The target is restriction endonuclease subunit R from Cyanophyceae.

Target sequence: MKNWYYLLGKASEGQVKALTTFPLLELARFYSYPIQINVEEGIDEIEIADEDKIITGRFDIVAVDRARPTVNDVPFWILVIESKECGVEIRQALPQLLTYAYDSLKCQPSVWGLATNGLQHLFVLVEQADPPTYQLLPELHLLEPERSIRLLQVLKAIGKQHFAAT

Starting binder: SDDDDEHKARVGRRMLRRLRGVLLEAIADIRRKGRRLGVSRRVVRDVIREVVASEIDLFRRLSRVLGLAPILDSPEFRRALREIRREINR

Co-folded model of the target and the binder:
Amino acid sequence: MKNWYYLLGKASEGQVKALTTFPLLELARFYSYPIQINVEEGIDEIEIADEDKIITGRFDIVAVDRARPTVNDVPFWILVIESKECGVEIRQALPQLLTYAYDSLKCQPSVWGLATNGLQHLFVLVEQADPPTYQLLPELHLLEPERSIRLLQVLKAIGKQHFAAT
Amino acid sequence: SDDDDEHKARVGRRMLRRLRGVLLEAIADIRRKGRRLGVSRRVVRDVIREVVASEIDLFRRLSRVLGLAPILDSPEFRRALREIRREINR
Repeated sequence: MKNWYYLLGKASEGQVKALTTFPLLELARFYSYPIQINVEEGIDEIEIADEDKIITGRFDIVAVDRARPTVNDVPFWILVIESKECGVEIRQALPQLLTYAYDSLKCQPSVWGLATNGLQHLFVLVEQADPPTYQLLPELHLLEPERSIRLLQVLKAIGKQHFAAT
Repeated sequence: SDDDDEHKARVGRRMLRRLRGVLLEAIADIRRKGRRLGVSRRVVRDVIREVVASEIDLFRRLSRVLGLAPILDSPEFRRALREIRREINR
């Protein structure tokens, strides 16, 4: 029997990634004031490529702090999220993530980033310098129990950092 | 605490609604591709069963590690699984 799973079912595996990031953000209370989530490609949006391509769920997420004053009409960026398909090695997401994060440094001294493929998670702290610098946290994996607790703890800490700054 | 448990219950219910939507869309998508490629209905259903089983297994594992395990014993989860089984057999 031909392995029809690879031909027919592959697109639905990409949708599982969307189910991991949403619960994490909700459990970390990122959907509550003063945090606002801005999504260029939402969880409910499916990027459909030309024929012969897999239907994928992909999104870029920026969490901003609505309680802080803007700088040049730019809100404070709490966390920038770049997601990739599950089969992509997660470090391949860093150049695109850093590009988004570097842009925010025009208006703030540092920003958190998260690269994820749904299961693996890599946090980066990007800081303004000449040239800009970044520091990676150890990679976290959602389905490893000790690391999943750590993942949620890091996410909660990032979400709370701006509340203490008022 | 009670507030944390209620919040987790809400997250679990939302996660379940998203799972249901993802599975129904996956079934429809696999059927559409099967028709386009001329694949028999039996083979299409076998692929659907494998995909659905894999996604439900992932949901169970995620629910446990995220502290959402009570959703797995809920009437809502049982109803969702029955709905999906009916859709697979349609």

All structures and binding effects here come from computational prediction, not from experiments.

The first variant combines E50T, L58I and L68F. In the starting binder, our initial baseline, E50 grazes target Y5, L58 rests on target L143, and L68 on target L27. Predicted affinity falls, and the complex cannot be modelled reliably. Either leucine site may be sensitive to shape, but the three changes cannot be separated.

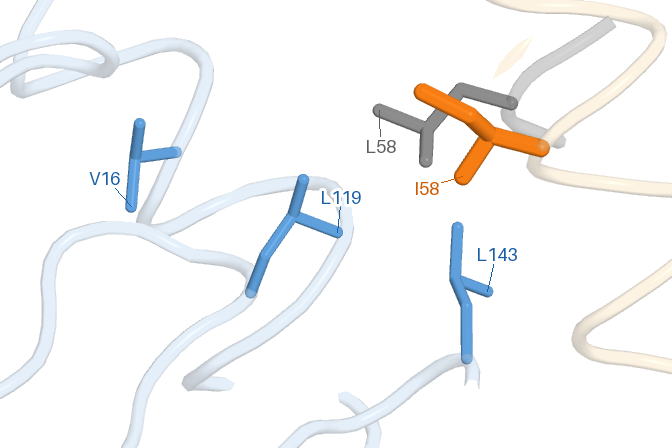
L58I near target V16, L119 and L143, with the old side chain gray, the new one orange and target residues blue. These views use one predicted model apiece and draw its polar contacts as dashes; the text follows the consensus of the predictions, so the two can differ.

Next come A26L, at a helix 1 position without steady target contact, and L58F, at the helix 2 leucine against target L143. Computed binding goes up, and this becomes the baseline. L26 reaches target A11 and Q15, while F58 keeps L143 and adds T20 and L119. Both larger side chains plausibly bury more surface, so the credit may be shared.

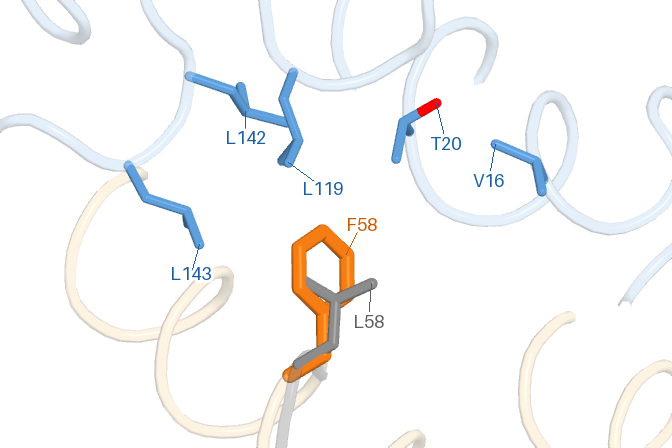
L58F with target V16, T20, L119, L142 and L143.

D29E lengthens a binder side chain hydrogen-bonded to target Q15, and E50D shortens one lying against target Y5. Predicted affinity falls sharply, with no dependable binding mode. Both changes preserve charge, so reach or helix stability may be the issue; aspartate is a poorer helix former than glutamate.

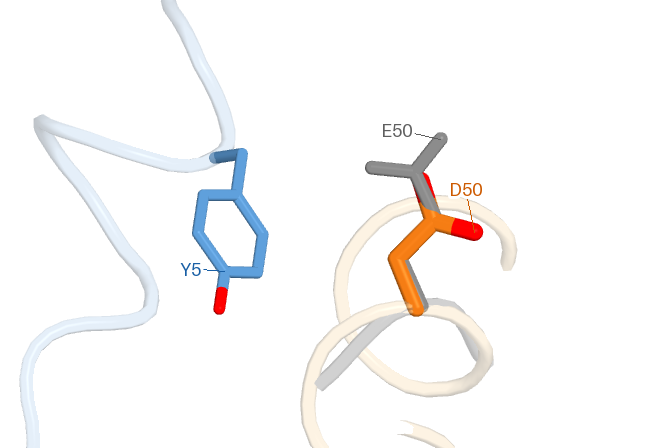
E50D beside target Y5, with the variant superimposed on the earlier design's pose.

D4E, M15F and E55F are tried together. Binder D4 only brushes target R29, M15 sits on target P23, and E55 skims target L19. Computed binding goes down a long way, and the binder's placement becomes uncertain. A rigid ring at 15 might crowd P23, though nothing isolates that change.

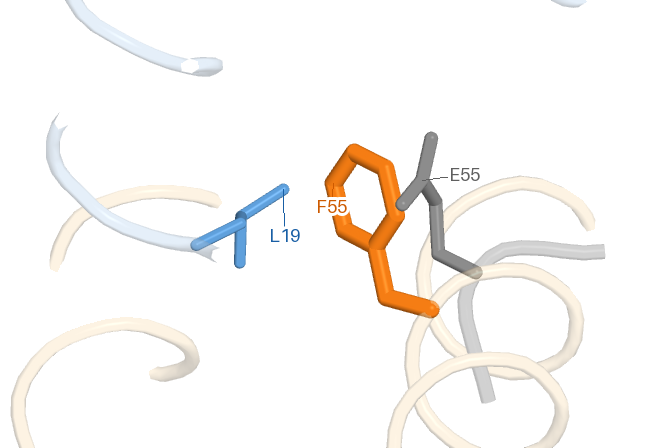
E55F and target L19.

E25D shortens another hydrogen-bond partner of target Q15, while F58Y adds a hydroxyl to the ring touching target T20, L119 and L143. Predicted affinity falls, and no trustworthy pose emerges. The hydroxyl may be costly to bury among leucines, or aspartate may fall short of Q15.

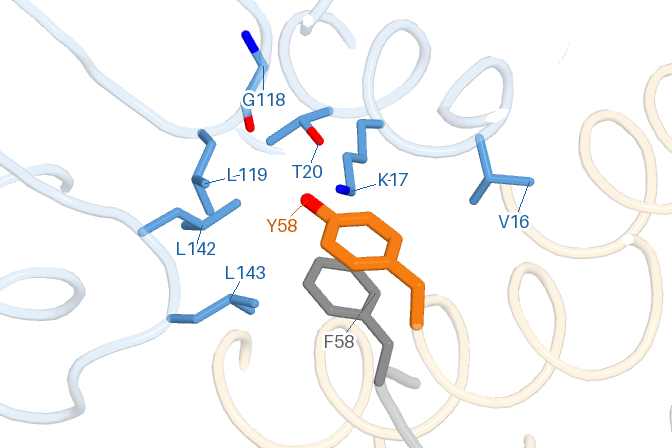
F58Y among target V16, K17, T20, G118, L119, L142 and L143.

The next variant carries I30H, G34W and L66V. Binder I30 lies across target L8 and G9, G34 is at the fringe of L8, and L66 meets target L27. The drop in computed binding is large, and the docking is unresolved. Added polarity at 30, bulk at 34 or lost reach at 66 could each disturb hydrophobic packing.

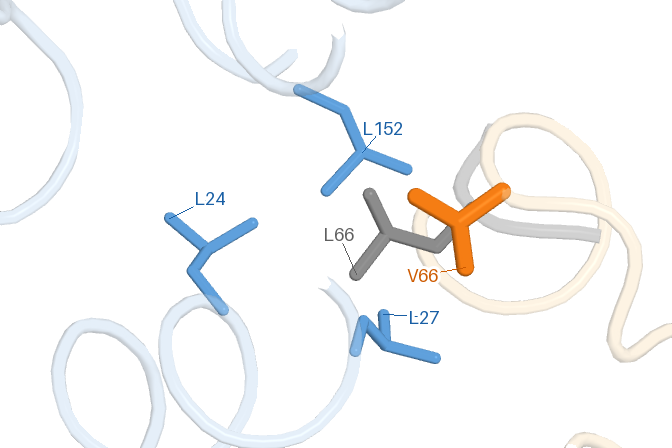
L66V with target L24, L27 and L152.

E55Q neutralizes the glutamate skimming target L19, and F58H replaces the ring against target T20, L119 and L143. Computed binding goes down, without a reliable model of the complex. Like tyrosine, histidine brings polar atoms to a mostly greasy patch, which may be the problem.

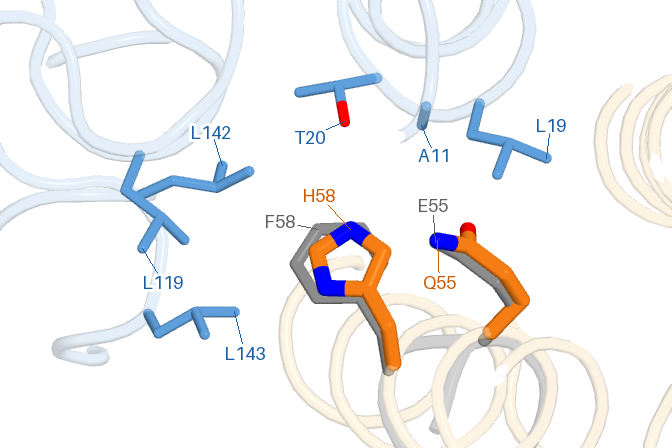
F58H and E55Q with target A11, L19, T20, L119, L142 and L143.

E55F returns, now with R18A. Binder E55 has only its slight contact with target L19, whereas binder R18 touches target A18 and F22 and forms a salt bridge with E26. Predicted affinity rises greatly, making this the baseline. The binder shifts: its new alanine meets target A18 and L19, and F55 engages target L7, L8 and L19. Binder H7, V11 and V51 gain contacts with target E26, P23 and K10, respectively, while I30 leaves target L8 and G9, and V39 leaves W4.

Perhaps trimming the arginine lets the binder settle where F55 can cover those leucines, outweighing the lost salt bridge. E55F also appeared in a losing variant, so its value seems to depend on the accompanying changes.

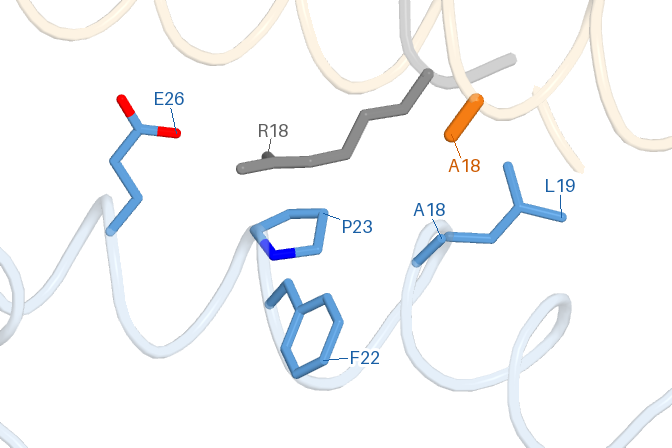
Binder R18A with target A18, L19, F22, P23 and E26.

In this pose, binder E25 is marginally in touch with target Q15, and F58 spans target W4, L8, T20, L119 and L143. With E25Q and F58L, computed binding goes down steeply. Q25 hydrogen-bonds to Q15, and L58 touches W4, L7, L8 and L143 but misses T20 and L119. Leucine probably fills this space less well, and the hydrogen bond appears not to compensate.

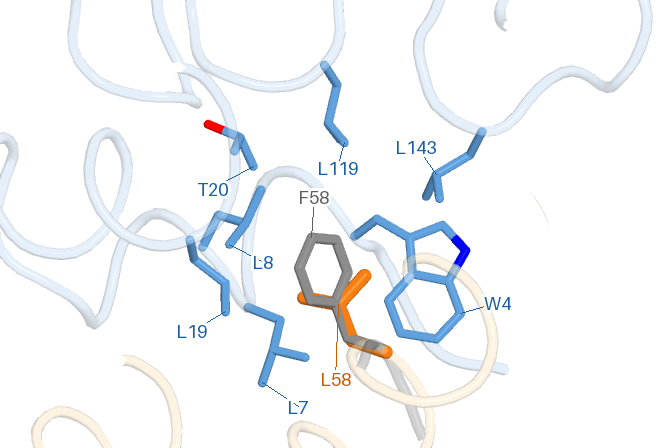
F58L with target W4, L7, L8, L19, T20, L119 and L143.

R14Y replaces a binder arginine that lies along target E26 and pairs with its charge, and F58I alters the same ring in its hydrophobic site. Predicted affinity falls heavily, leaving no credible pose. Tyrosine cannot form the salt bridge, and isoleucine lacks the ring's broad face; either could matter.

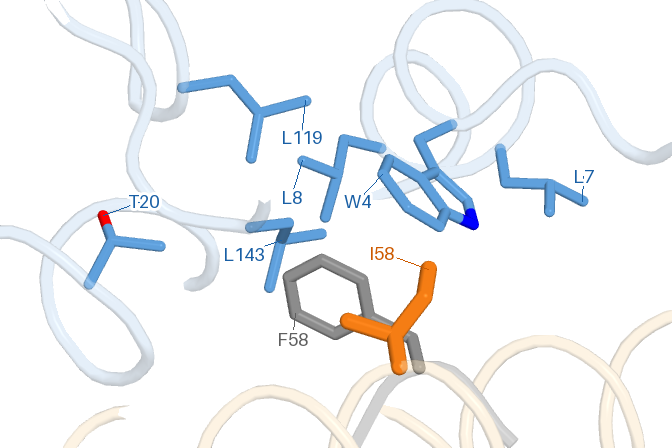
F58I with target W4, L7, L8, T20, L119 and L143.

D4E, M15L and R17Q all lie in helix 1. Here binder D4 forms a salt bridge with target R29, M15 contacts target P23, and R17 has no consistent partner. Computed binding goes up, and all three are carried forward. L15 touches both target L19 and P23, and binder V65 picks up target S148. E4 only grazes target R29 and K156, and Q17 still makes no steady contact. Leucine's fit is the most visible explanation, although it is not tested alone.

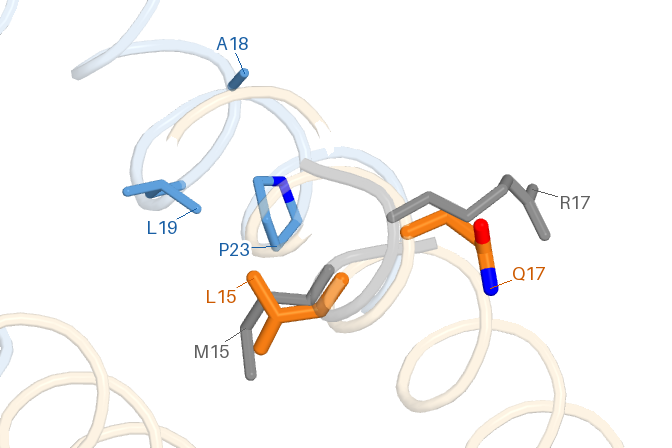
M15L and R17Q with target A18, L19 and P23.

L66V and L68K change two binder leucines that both lean on target L27. A large fall in predicted affinity follows, and the pose is indeterminate. Shortening one and charging the other probably weakens the hydrophobic cover over L27.

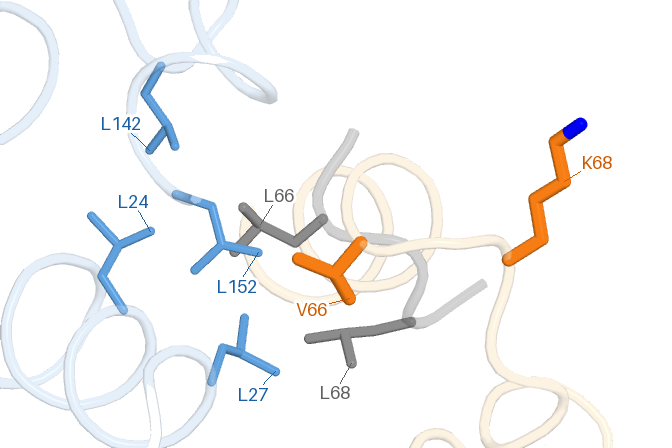
L66V and L68K with target L24, L27, L142 and L152.

H7W is paired with V22T. Binder H7 hydrogen-bonds to the backbone of target E26 and nestles against E26 and R29, while V22 contacts target Q15 and L19. Computed binding goes down markedly, with no convincing placement. Tryptophan may not reproduce histidine's hydrogen-bond geometry, and threonine puts a hydroxyl near a leucine.

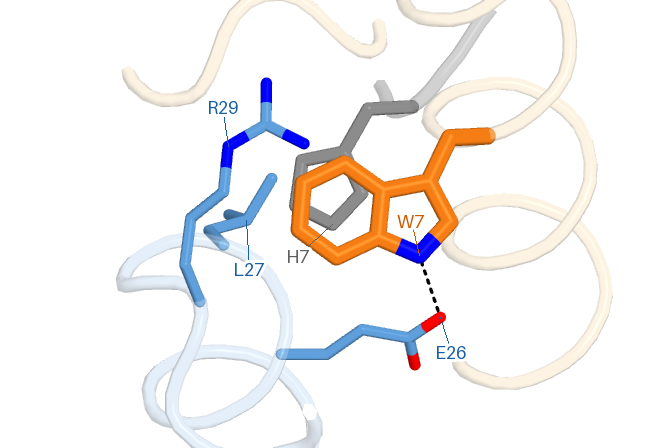
H7W with target E26, L27 and R29.

H7F changes that same histidine, alongside R86E in helix 4, where the arginine has no stable target contact. Again predicted affinity falls far, and the arrangement is uncertain. Phenylalanine's ring cannot donate the hydrogen bond to target E26, making it the likelier cause, though the charge reversal could affect the binder itself.

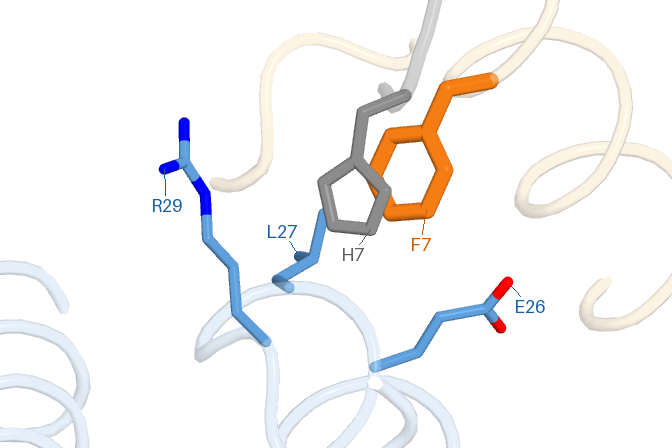
H7F with target E26, L27 and R29.

Another variant combines S54K, R61E and L68R. Binder S54 sits against target L7, R61 lies on target L143 and hydrogen-bonds to its backbone, and L68 covers target L27. Computed binding goes down severely, and no pose can be trusted. Glutamate cannot take over arginine's donor role, and the other changes put charges beside leucines, so several causes are plausible.

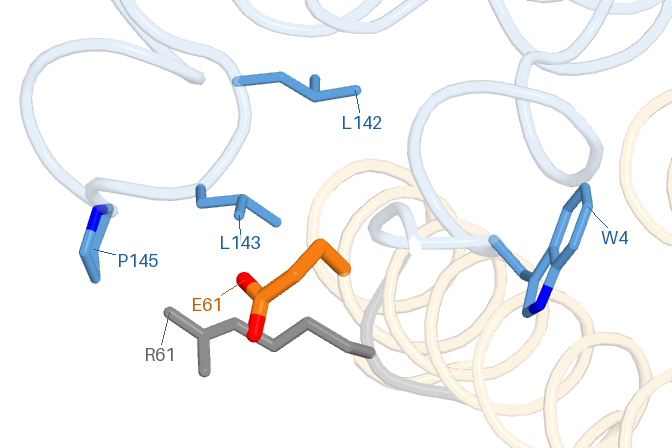
R61E with target W4, L142, L143 and P145.

V22T comes back with F58M. In the baseline, V22 touches target Q15 and L19, and F58 touches target W4, L8 and L143. Predicted affinity falls by a wide margin. T22 retains both partners, but M58 merely brushes L19 and L143. Binder V47 gains target W4, while V51 loses K10, and S54 and F55 lose L7. Flexible methionine seems to anchor helix 2 less well than the ring, though threonine may contribute.

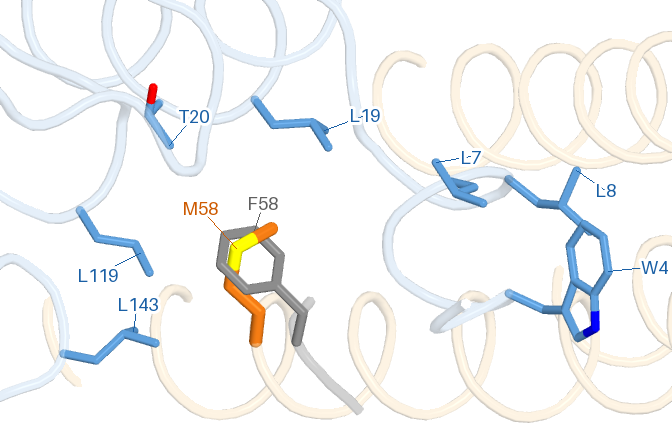
F58M with target W4, L7, L8, L19, T20, L119 and L143.

The best design is therefore the baseline carrying D4E, M15L, R17Q, R18A, A26L, E55F and L58F. Its computed binding is far above that of the start, and its interface is predicted with confidence.

Final binder: SDDEDEHKARVGRRLLQALRGVLLELIADIRRKGRRLGVSRRVVRDVIREVVASFIDFFRRLSRVLGLAPILDSPEFRRALREIRREINR

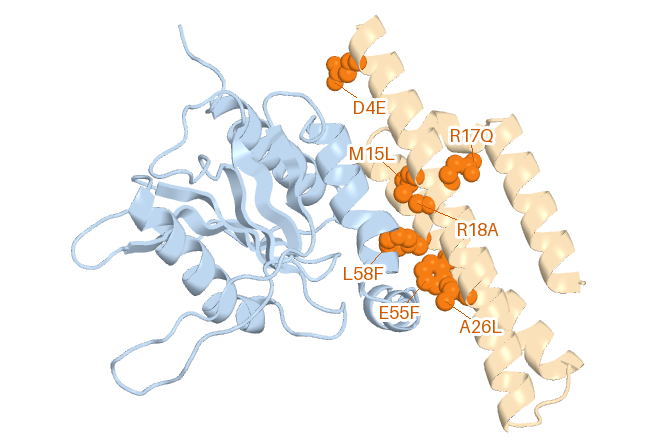
The final complex, with the target pale blue, the binder pale orange and side chains that differ from the start as orange spheres.

For this target, the predictions favor a hydrophobic core centred on two binder phenylalanines: F55 against target L7, L8 and L19, and F58 against target W4, L8 and L143. A small residue at binder 18 goes well with them. Aliphatic side chains complete the surface, with L15 and V22 around target L19, L62 and V65 at target L143, and V11, L66 and L68 at target L27. The polar contacts worth keeping are binder H7 and R14 with target E26, E25 with target Q15, and R61 with the backbone of target L143.

The predictions disfavor polar or non-aromatic replacements at binder 58, larger rings at 7, threonine at 22, valine at 66 and charge at 68. Each of these was tried alongside other changes, so they are cautions rather than isolated effects.